Computed mutational series of a nanobody against a HEPN domain-containing protein

The most distinctive residue of the site is a tyrosine near the end of the target chain, directly followed by a second tyrosine and set among charged side chains. The target is a HEPN domain-containing protein from a marine sediment metagenome, and the sequence shown may be only one domain of it. HEPN domains are small helical domains widespread in bacteria and archaea. Both the structures and the binding outcomes described here are computed from models of the complex; none is measured.

Target sequence: MMVDNNKNEFNRWFSQAKHDYKVAKDNLDLKNYDWVCFQSQQSTEKALKAFLFLKGERGLITHSIFNLLNFCKKIEPDFSKLSKIKKLDQYYIAARYPNGLPDNIPCEYYSREDAEECLNYAGQTISLIENLTK

Starting nanobody sequence: DVQLQASGGGSVQAGGSLRLSCVASQNLDDFFVIGWYRQVPGSQRERVALIFARRARYAGSVEGRFTISRDNAKNSIYLQMNNLKPEDSAVYYCRARGYSEYWGQGTQVTVSS

Structure prediction before any mutation:
Amino acid sequence: MMVDNNKNEFNRWFSQAKHDYKVAKDNLDLKNYDWVCFQSQQSTEKALKAFLFLKGERGLITHSIFNLLNFCKKIEPDFSKLSKIKKLDQYYIAARYPNGLPDNIPCEYYSREDAEECLNYAGQTISLIENLTK
Amino acid sequence: DVQLQASGGGSVQAGGSLRLSCVASQNLDDFFVIGWYRQVPGSQRERVALIFARRARYAGSVEGRFTISRDNAKNSIYLQMNNLKPEDSAVYYCRARGYSEYWGQGTQVTVSS
Repeated sequence: MMVDNNKNEFNRWFSQAKHDYKVAKDNLDLKNYDWVCFQSQQSTEKALKAFLFLKGERGLITHSIFNLLNFCKKIEPDFSKLSKIKKLDQYYIAARYPNGLPDNIPCEYYSREDAEECLNYAGQTISLIENLTK
Repeated sequence: DVQLQASGGGSVQAGGSLRLSCVASQNLDDFFVIGWYRQVPGSQRERVALIFARRARYAGSVEGRFTISRDNAKNSIYLQMNNLKPEDSAVYYCRARGYSEYWGQGTQVTVSS
């Protein structure tokens, strides 16, 4: 049987997505709510990219959850159930300013509720993709 | 390009109130952070109030006295400022940040003793 490079890319990226999800959960217990939100965004981005690689898409340079979700919805309508996950985009944008100047959102502005919502979005994304790829 | 037009500044005695308005040229849902900052000459611009993750957050010096709000139908951001103190005197700037960052032109607030 020929090697399926799409499956290999899926496995690589989806494993990374699950790892980021686990780290986000650990940071929730440590009350690092800003990191939970960022890592949930990263987990979701990698999970969506994994699905698209499985389906043969290449050249996915965007970090936008909104754009990646739209690509996924064109292939699999069940992704419309995840419309709210695009809100994770705000946490990737916050991380793009590495110098931490006055525009950074202070860590104390992140609540446990924010972190739990982010983690829930990542969990929903992983679960949907697991169900679609069994 | 996004434009932000700030208004509502003025002079008021201590204990008074003012309401600042900021009109954006596009839908506020396009932004991840919207808020108000202020600057006194010779100082850095400081954060006053912002809406982030659908929640309002305030600098400690204004908490309980200021309220930030938004009206998506009017593309407008508001800052209700109550019980004003002389130390609240500054130029107030509205800000909207999505993938790019935009600032209003500022509106002067002057609180006299």

The tyrosine is Y109 of the target, and its neighbor is Y110. Around them the target offers two lysines (K86, K87), several acids (D89, D103, D114), the polar Q90 and further aromatic surface at Y91 and Y92. Binder residues are numbered sequentially along the chain shown, not by an antibody scheme. The starting nanobody is the first parent sequence. The model does not place it reliably on the target, so its contacts cannot be read.

1. The first mutant carries F32S in CDR1 and R55S in CDR2. The first mutation replaces a large aromatic side chain with a small polar one; the second removes a positive charge. What F32 and R55 touch in the parent sequence is unknown. The F32S/R55S variant shows poorer predicted binding, and the parent sequence stays. The new serines have no dependable contacts either, so the structures do not explain the loss or divide it between the two mutations.

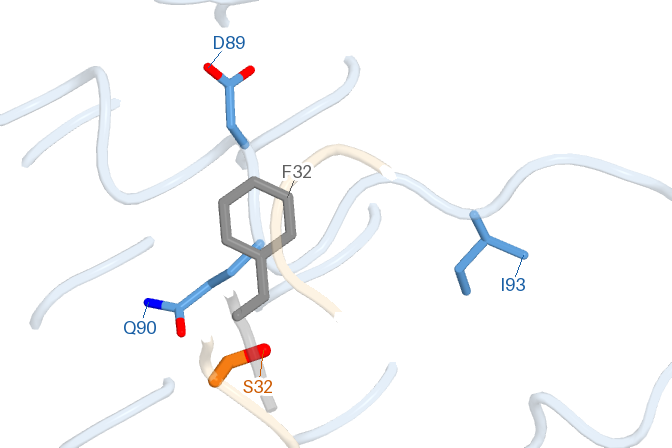
Close-up of F32S, with the old side chain gray, the new one orange and target residues D89, Q90 and I93 blue. Throughout, dashed lines are the polar contacts of just the one model drawn; the text follows the consensus of the predictions, so the two can differ.

2. The second mutant combines R55K in CDR2 with R97N in CDR3. Lysine keeps the positive charge of R55, whereas asparagine gives up that of R97. Neither arginine has a readable contact beforehand. By prediction, R55K with R97N is likely a setback, and neither mutation is kept. The mutant also lacks a trustworthy placement, so the cause stays open; retaining charge at position 55 is at least not enough to offset whatever is lost.

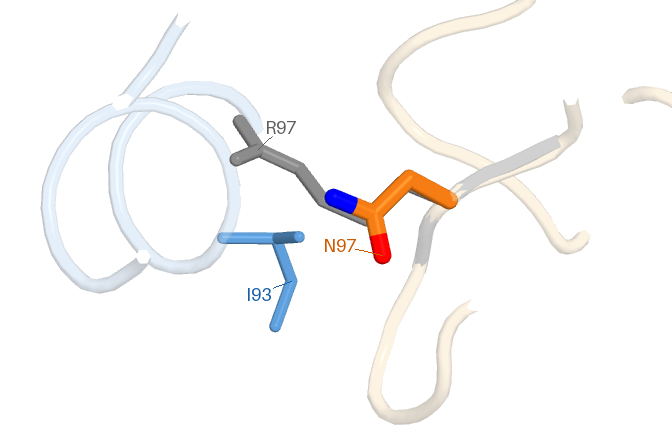
Close-up of R97N, with the old binder laid onto the new pose and target residue I93 shown.

3. The third mutant pairs R55F in CDR2 with Y99F in CDR3. R55F exchanges a charged side chain for an aromatic one, while Y99F removes only a hydroxyl group. The old contacts of both residues are again unresolved. Against the parent sequence, the R55F/Y99F variant loses on predicted affinity and is set aside. No reliable new contacts appear, and the pair cannot show which mutation matters.

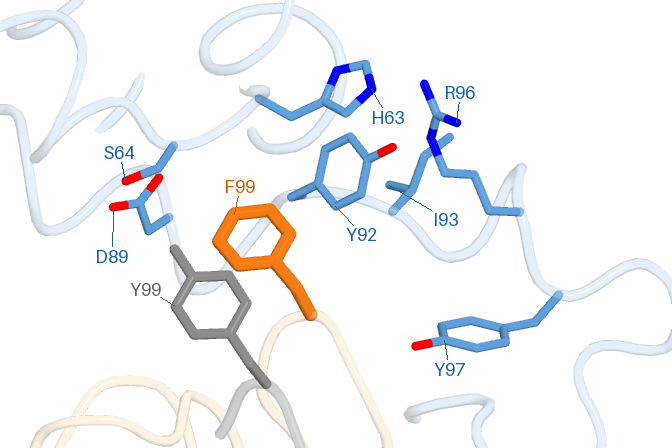
Close-up of Y99F, with target residues H63, S64, D89, Y92, I93, R96 and Y97 shown.

4. The fourth mutant changes two aromatic residues of CDR2, with F52I and Y58F. The first puts a branched aliphatic side chain in place of a ring; the second keeps the ring but drops its hydroxyl. Neither starting residue has a dependable contact. Swap in both mutations and the binder ends up weaker, according to the prediction, so the parent sequence is unchanged. The new side chains are no better placed, and the contacts offer no reason.

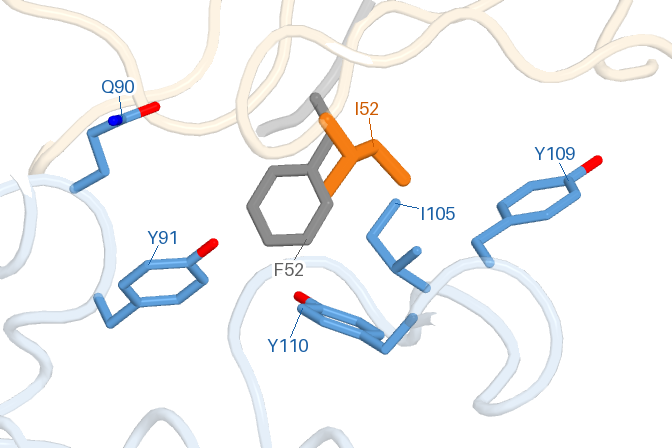
Close-up of F52I, with target residues Q90, Y91, I105, Y109 and Y110 shown.

5. The fifth mutant joins R54N in CDR2 to Y99G in CDR3. Asparagine is polar but uncharged, and glycine leaves position 99 without a side chain. What R54 and Y99 touch beforehand cannot be said. In simulations of the complex with the target, the R54N/Y99G variant binds less favorably than the parent sequence, which is retained. The modelled placement remains uncertain, so the loss cannot be assigned to the missing charge or to the missing ring.

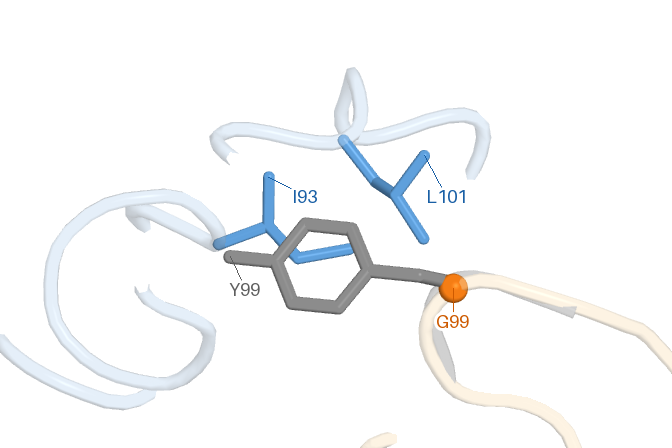
Close-up of Y99G, with the old binder laid onto the new pose and target residues I93 and L101 shown.

6. The sixth mutant carries F32L in CDR1 and R54P in CDR2. Leucine keeps position 32 hydrophobic without the ring, while proline removes a charge and stiffens the backbone. The parent contacts are still unreadable at both positions. The F32L/R54P variant shows poorer predicted binding, and neither mutation is adopted. No firm contacts emerge, so the result records a loss for the pair and nothing more specific.

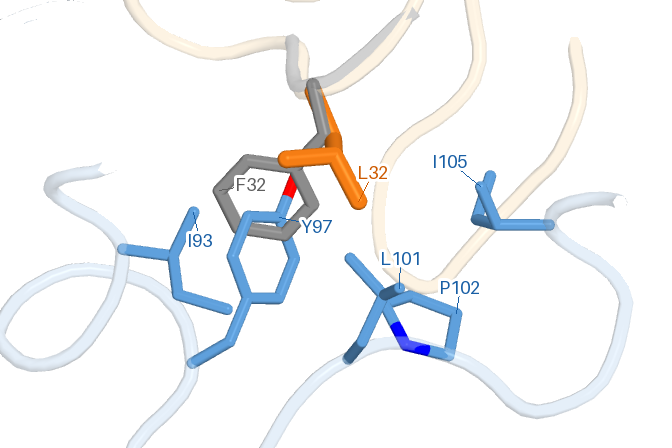
Close-up of F32L, with the old binder laid onto the new pose and target residues I93, Y97, L101, P102 and I105 shown.

7. The seventh mutant changes CDR1 twice, with F31E and V33S. Both old residues are hydrophobic, and neither has a known contact in the parent sequence. F31E with V33S is likely an improvement, by prediction, and both mutations are carried forward into a new parent sequence. The complex now has a confident modelled placement. E31 lies against the target's K86 and D89 and forms a salt bridge with K86, while S33 makes only slight contact with Q90. The new negative charge opposite a lysine probably helps, though the pair does not isolate it from V33S.

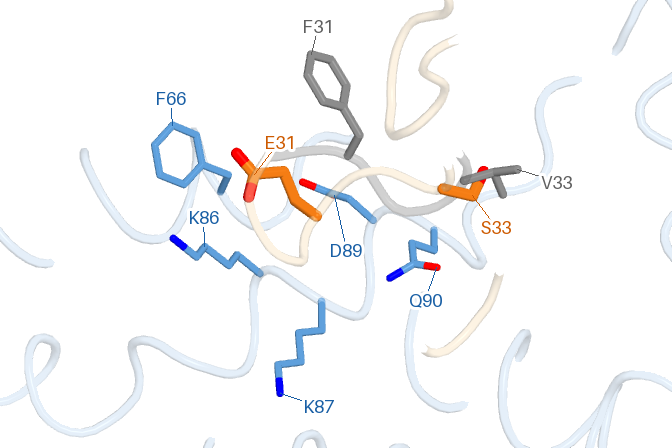
Close-up of F31E and V33S, with the old binder laid onto the new pose and target residues F66, K86, K87, D89 and Q90 shown.

8. The eighth mutant combines E31Y in CDR1 with R57L in CDR2. In the parent sequence E31 holds its salt bridge with the target's K86, and the side chain of R57 rests against Y109 and hydrogen-bonds to that residue's backbone. Against the parent sequence, the E31Y/R57L variant loses on predicted affinity by a wide margin, and the parent stands. The confident placement disappears, leaving no new contacts to read. Tyrosine cannot supply glutamate's negative charge opposite K86, a plausible part of the loss, but the share due to R57L is unknown.

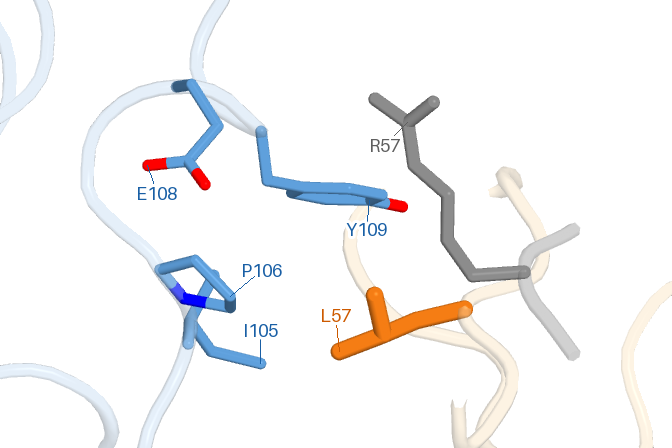
Close-up of R57L, with target residues I105, P106, E108 and Y109 shown.

9. The ninth mutant carries E31D in CDR1 and R55G in CDR2. E31 pairs with the target's K86, while the side chain of R55 hydrogen-bonds to the backbone of Y109 and forms a salt bridge with D114. Aspartate is a shorter acid; glycine has no side chain. Swap in both and the binder ends up far weaker in the prediction, so neither is kept. No reliable placement survives. Glycine has nothing with which to replace the contacts of R55, which probably contributes, but the effect of E31D alone cannot be judged.

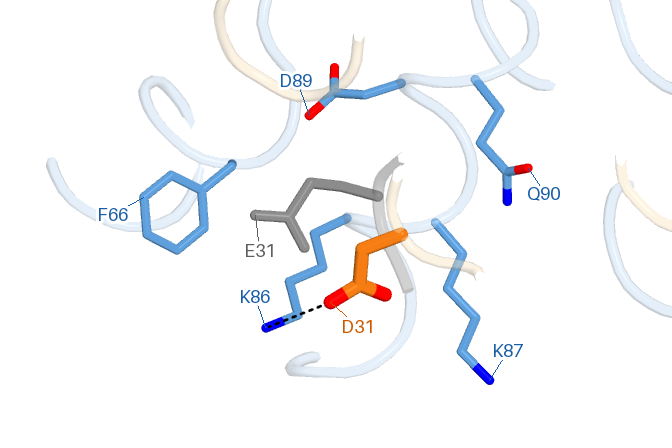
Close-up of E31D, with target residues F66, K86, K87, D89 and Q90 shown.

10. The tenth mutant changes CDR2 twice, with F52I and R55Q. F52 sits against the target's Y91, I105, Y109 and Y110, a largely aromatic surface, and R55 reaches the Y109 backbone and D114. In simulations of the complex with the target, the F52I/R55Q variant binds much less favorably than the parent sequence, which remains in place. Its contacts are no longer defined. The likely reason is that isoleucine lacks the ring and glutamine the charge of the residues they replace, with the two effects inseparable here.

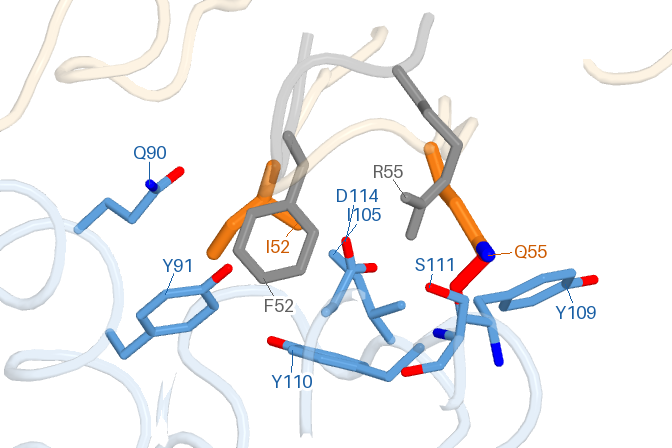
Close-up of F52I and R55Q, with target residues Q90, Y91, I105, Y109, Y110, S111 and D114 shown.

11. The eleventh mutant joins S33V in CDR1 to R55N in CDR2. S33V restores the starting residue at a position that only grazes the target's Q90, while R55 carries the salt bridge with D114 and the hydrogen bond to the Y109 backbone. The S33V/R55N variant shows far poorer predicted binding, and the parent sequence is retained. No dependable contacts remain. Asparagine is uncharged and cannot form a salt bridge with D114, a reasonable suspect, although S33V may also contribute.

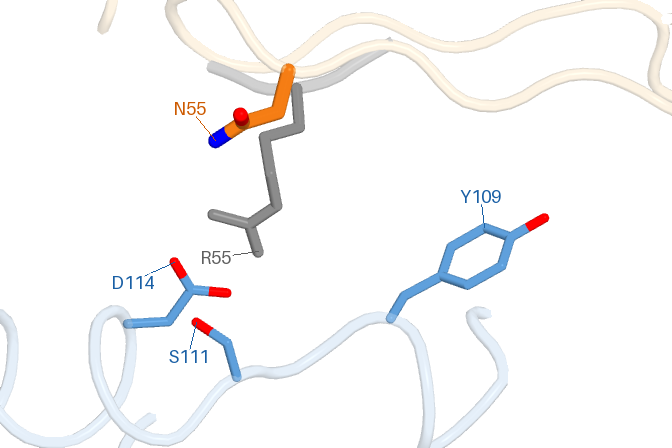
Close-up of R55N, with the variant laid onto the earlier design's pose and target residues Y109, S111 and D114 shown.

12. The twelfth mutant has a single mutation, F52W in CDR2. F52 occupies the surface formed by the target's Y91, I105, Y109 and Y110, and tryptophan keeps an aromatic side chain there but a larger one. By prediction, F52W is likely a setback, and F52 stays. The placement becomes uncertain, so W52 has no contacts to compare. Because the mutation stands alone, the loss belongs to it; the extra bulk may fit poorly.

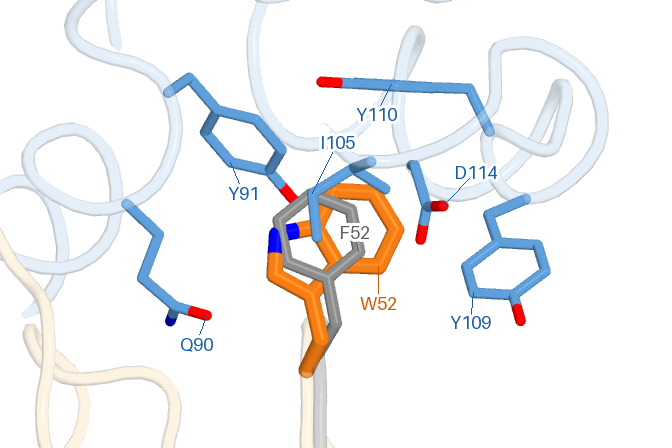
Close-up of F52W, with target residues Q90, Y91, I105, Y109, Y110 and D114 shown.

13. The thirteenth mutant replaces two CDR2 arginines, with R55Q and R57Y. Both side chains hydrogen-bond to the backbone of the target's Y109; R55 also pairs with D114, and R57 also lies against Y109. Against the parent sequence, the R55Q/R57Y variant loses heavily on predicted affinity, and both arginines are kept. The model finds no reliable new arrangement. Losing two positive charges beside an acidic residue is a likely cause, but the cost of each mutation is not resolved.

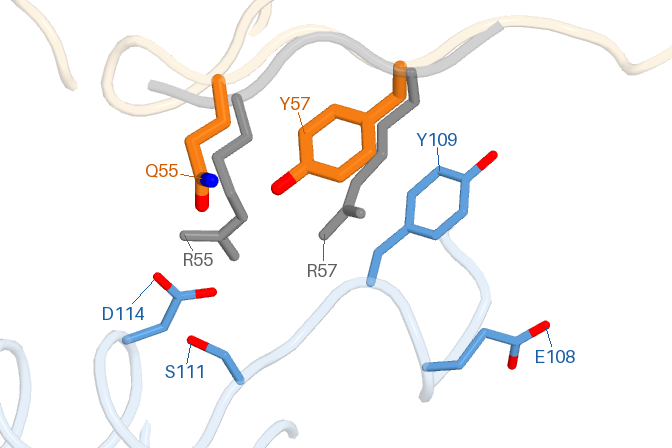
Close-up of R57Y and R55Q, with the variant laid onto the earlier design's pose and target residues E108, Y109, S111 and D114 shown.

14. The fourteenth mutant has one mutation, Y99A in CDR3. Y99 lies against the target's H63, S64 and Y92, and alanine removes nearly all of that side chain. Swap in Y99A and the binder ends up far stronger in the prediction, so A99 enters the new parent sequence. The alanine touches only S64. Fewer contacts alone would not suggest a gain; relief of crowding around a bulky side chain is a possible reason, but the contacts do not demonstrate it.

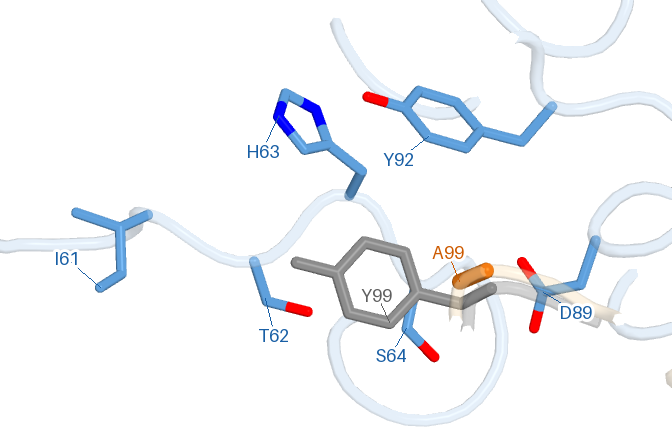
Close-up of Y99A, with target residues I61, T62, H63, S64, D89 and Y92 shown.

15. The fifteenth mutant tests R57W alone in CDR2. R57 rests against the target's Y109 and hydrogen-bonds to its backbone; tryptophan offers a broad aromatic surface but no charge. In simulations of the complex with the target, the R57W variant binds far less favorably than the parent sequence, and R57 is retained. No confident contacts replace the old ones. Aromatic surface apparently does not make up for arginine's charged, strongly polar end.

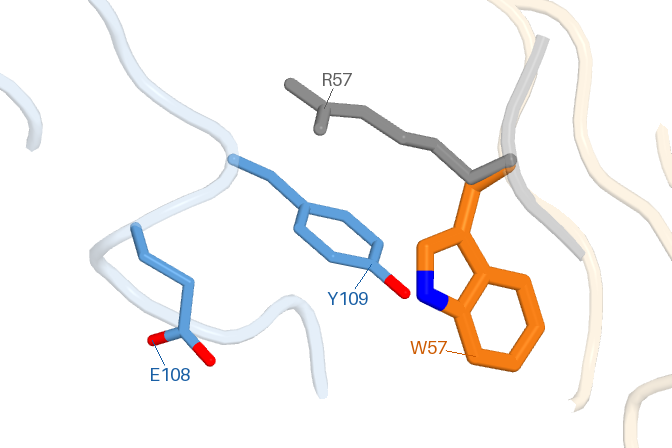
Close-up of R57W, with the variant laid onto the earlier design's pose and target residues E108 and Y109 shown.

16. The sixteenth mutant combines L28I in CDR1 with R95S in CDR3. L28 has no steady contact with the target, whereas R95 lies against D103 and forms a salt bridge with it. The L28I/R95S variant shows better predicted binding, and both mutations are carried forward. Neither I28 nor S95 makes a steady contact, and the neighboring R97 of the binder also loses its hydrogen bond to the Y92 backbone and its salt bridge with D103. The contacts therefore do not explain the gain, and the pair leaves its source open.

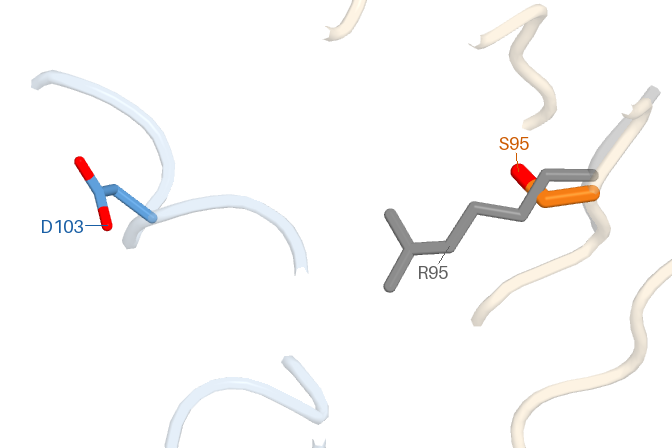
Close-up of R95S, with target residue D103 shown.

The sixteenth mutant is the best design overall, and its predicted binding is far better than that of the starting nanobody. It carries L28I, F31E, V33S, R95S and Y99A.

Final nanobody sequence: DVQLQASGGGSVQAGGSLRLSCVASQNIDDEFSIGWYRQVPGSQRERVALIFARRARYAGSVEGRFTISRDNAKNSIYLQMNNLKPEDSAVYYCSARGASEYWGQGTQVTVSS

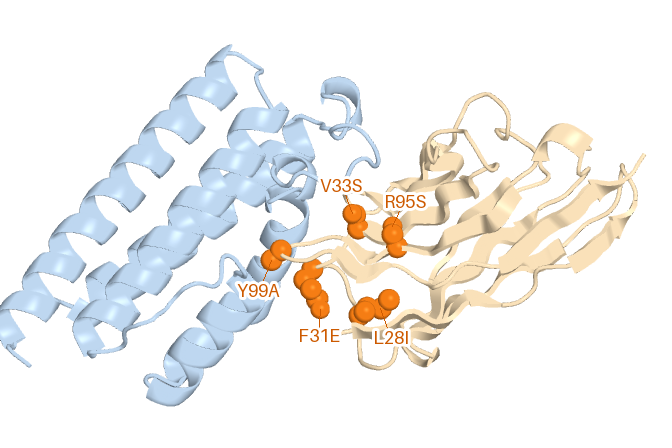
The whole final complex, with the target pale blue, the binder pale orange and the side chains that differ from the start shown as orange spheres.

The predictions favor a binder that meets this target mainly through CDR1 and CDR2. In CDR1, acidic side chains suit the lysines: D29 and E31 both form salt bridges with K86, while D30 lies against K87 and its backbone hydrogen-bonds to Q90. The case for glutamate at position 31 is suggestive rather than isolated, since every mutation there comes with another.

In CDR2, position 52 favors phenylalanine against Q90, Y91, I105, Y109 and Y110. Tryptophan alone is predicted to be worse, and isoleucine loses in both of its pairs. L50 adds hydrophobic contact with Y109, and the backbone of A53 hydrogen-bonds to Q90. Position 57 favors arginine: tryptophan alone is strongly disfavored, and leucine and tyrosine fail in combinations. Arginine also appears to suit position 55, where it reaches D114 and the Y109 backbone. Every replacement tried there loses, but always beside a second mutation.

In CDR3, the predictions favor a small side chain at position 99, with alanine beside S64 and D89. The earlier loss with glycine came with R54N and from a parent without a reliable placement, so it does not settle whether glycine would serve. The salt bridges to D103 seem dispensable, since the best design lacks them.

What to avoid, then, is a larger ring at position 52, an uncharged residue at position 57 and tyrosine at position 99. R54 remains a question: it sits near K87, which has the same charge, yet both replacements tried there lose in pairs made before the placement is reliable.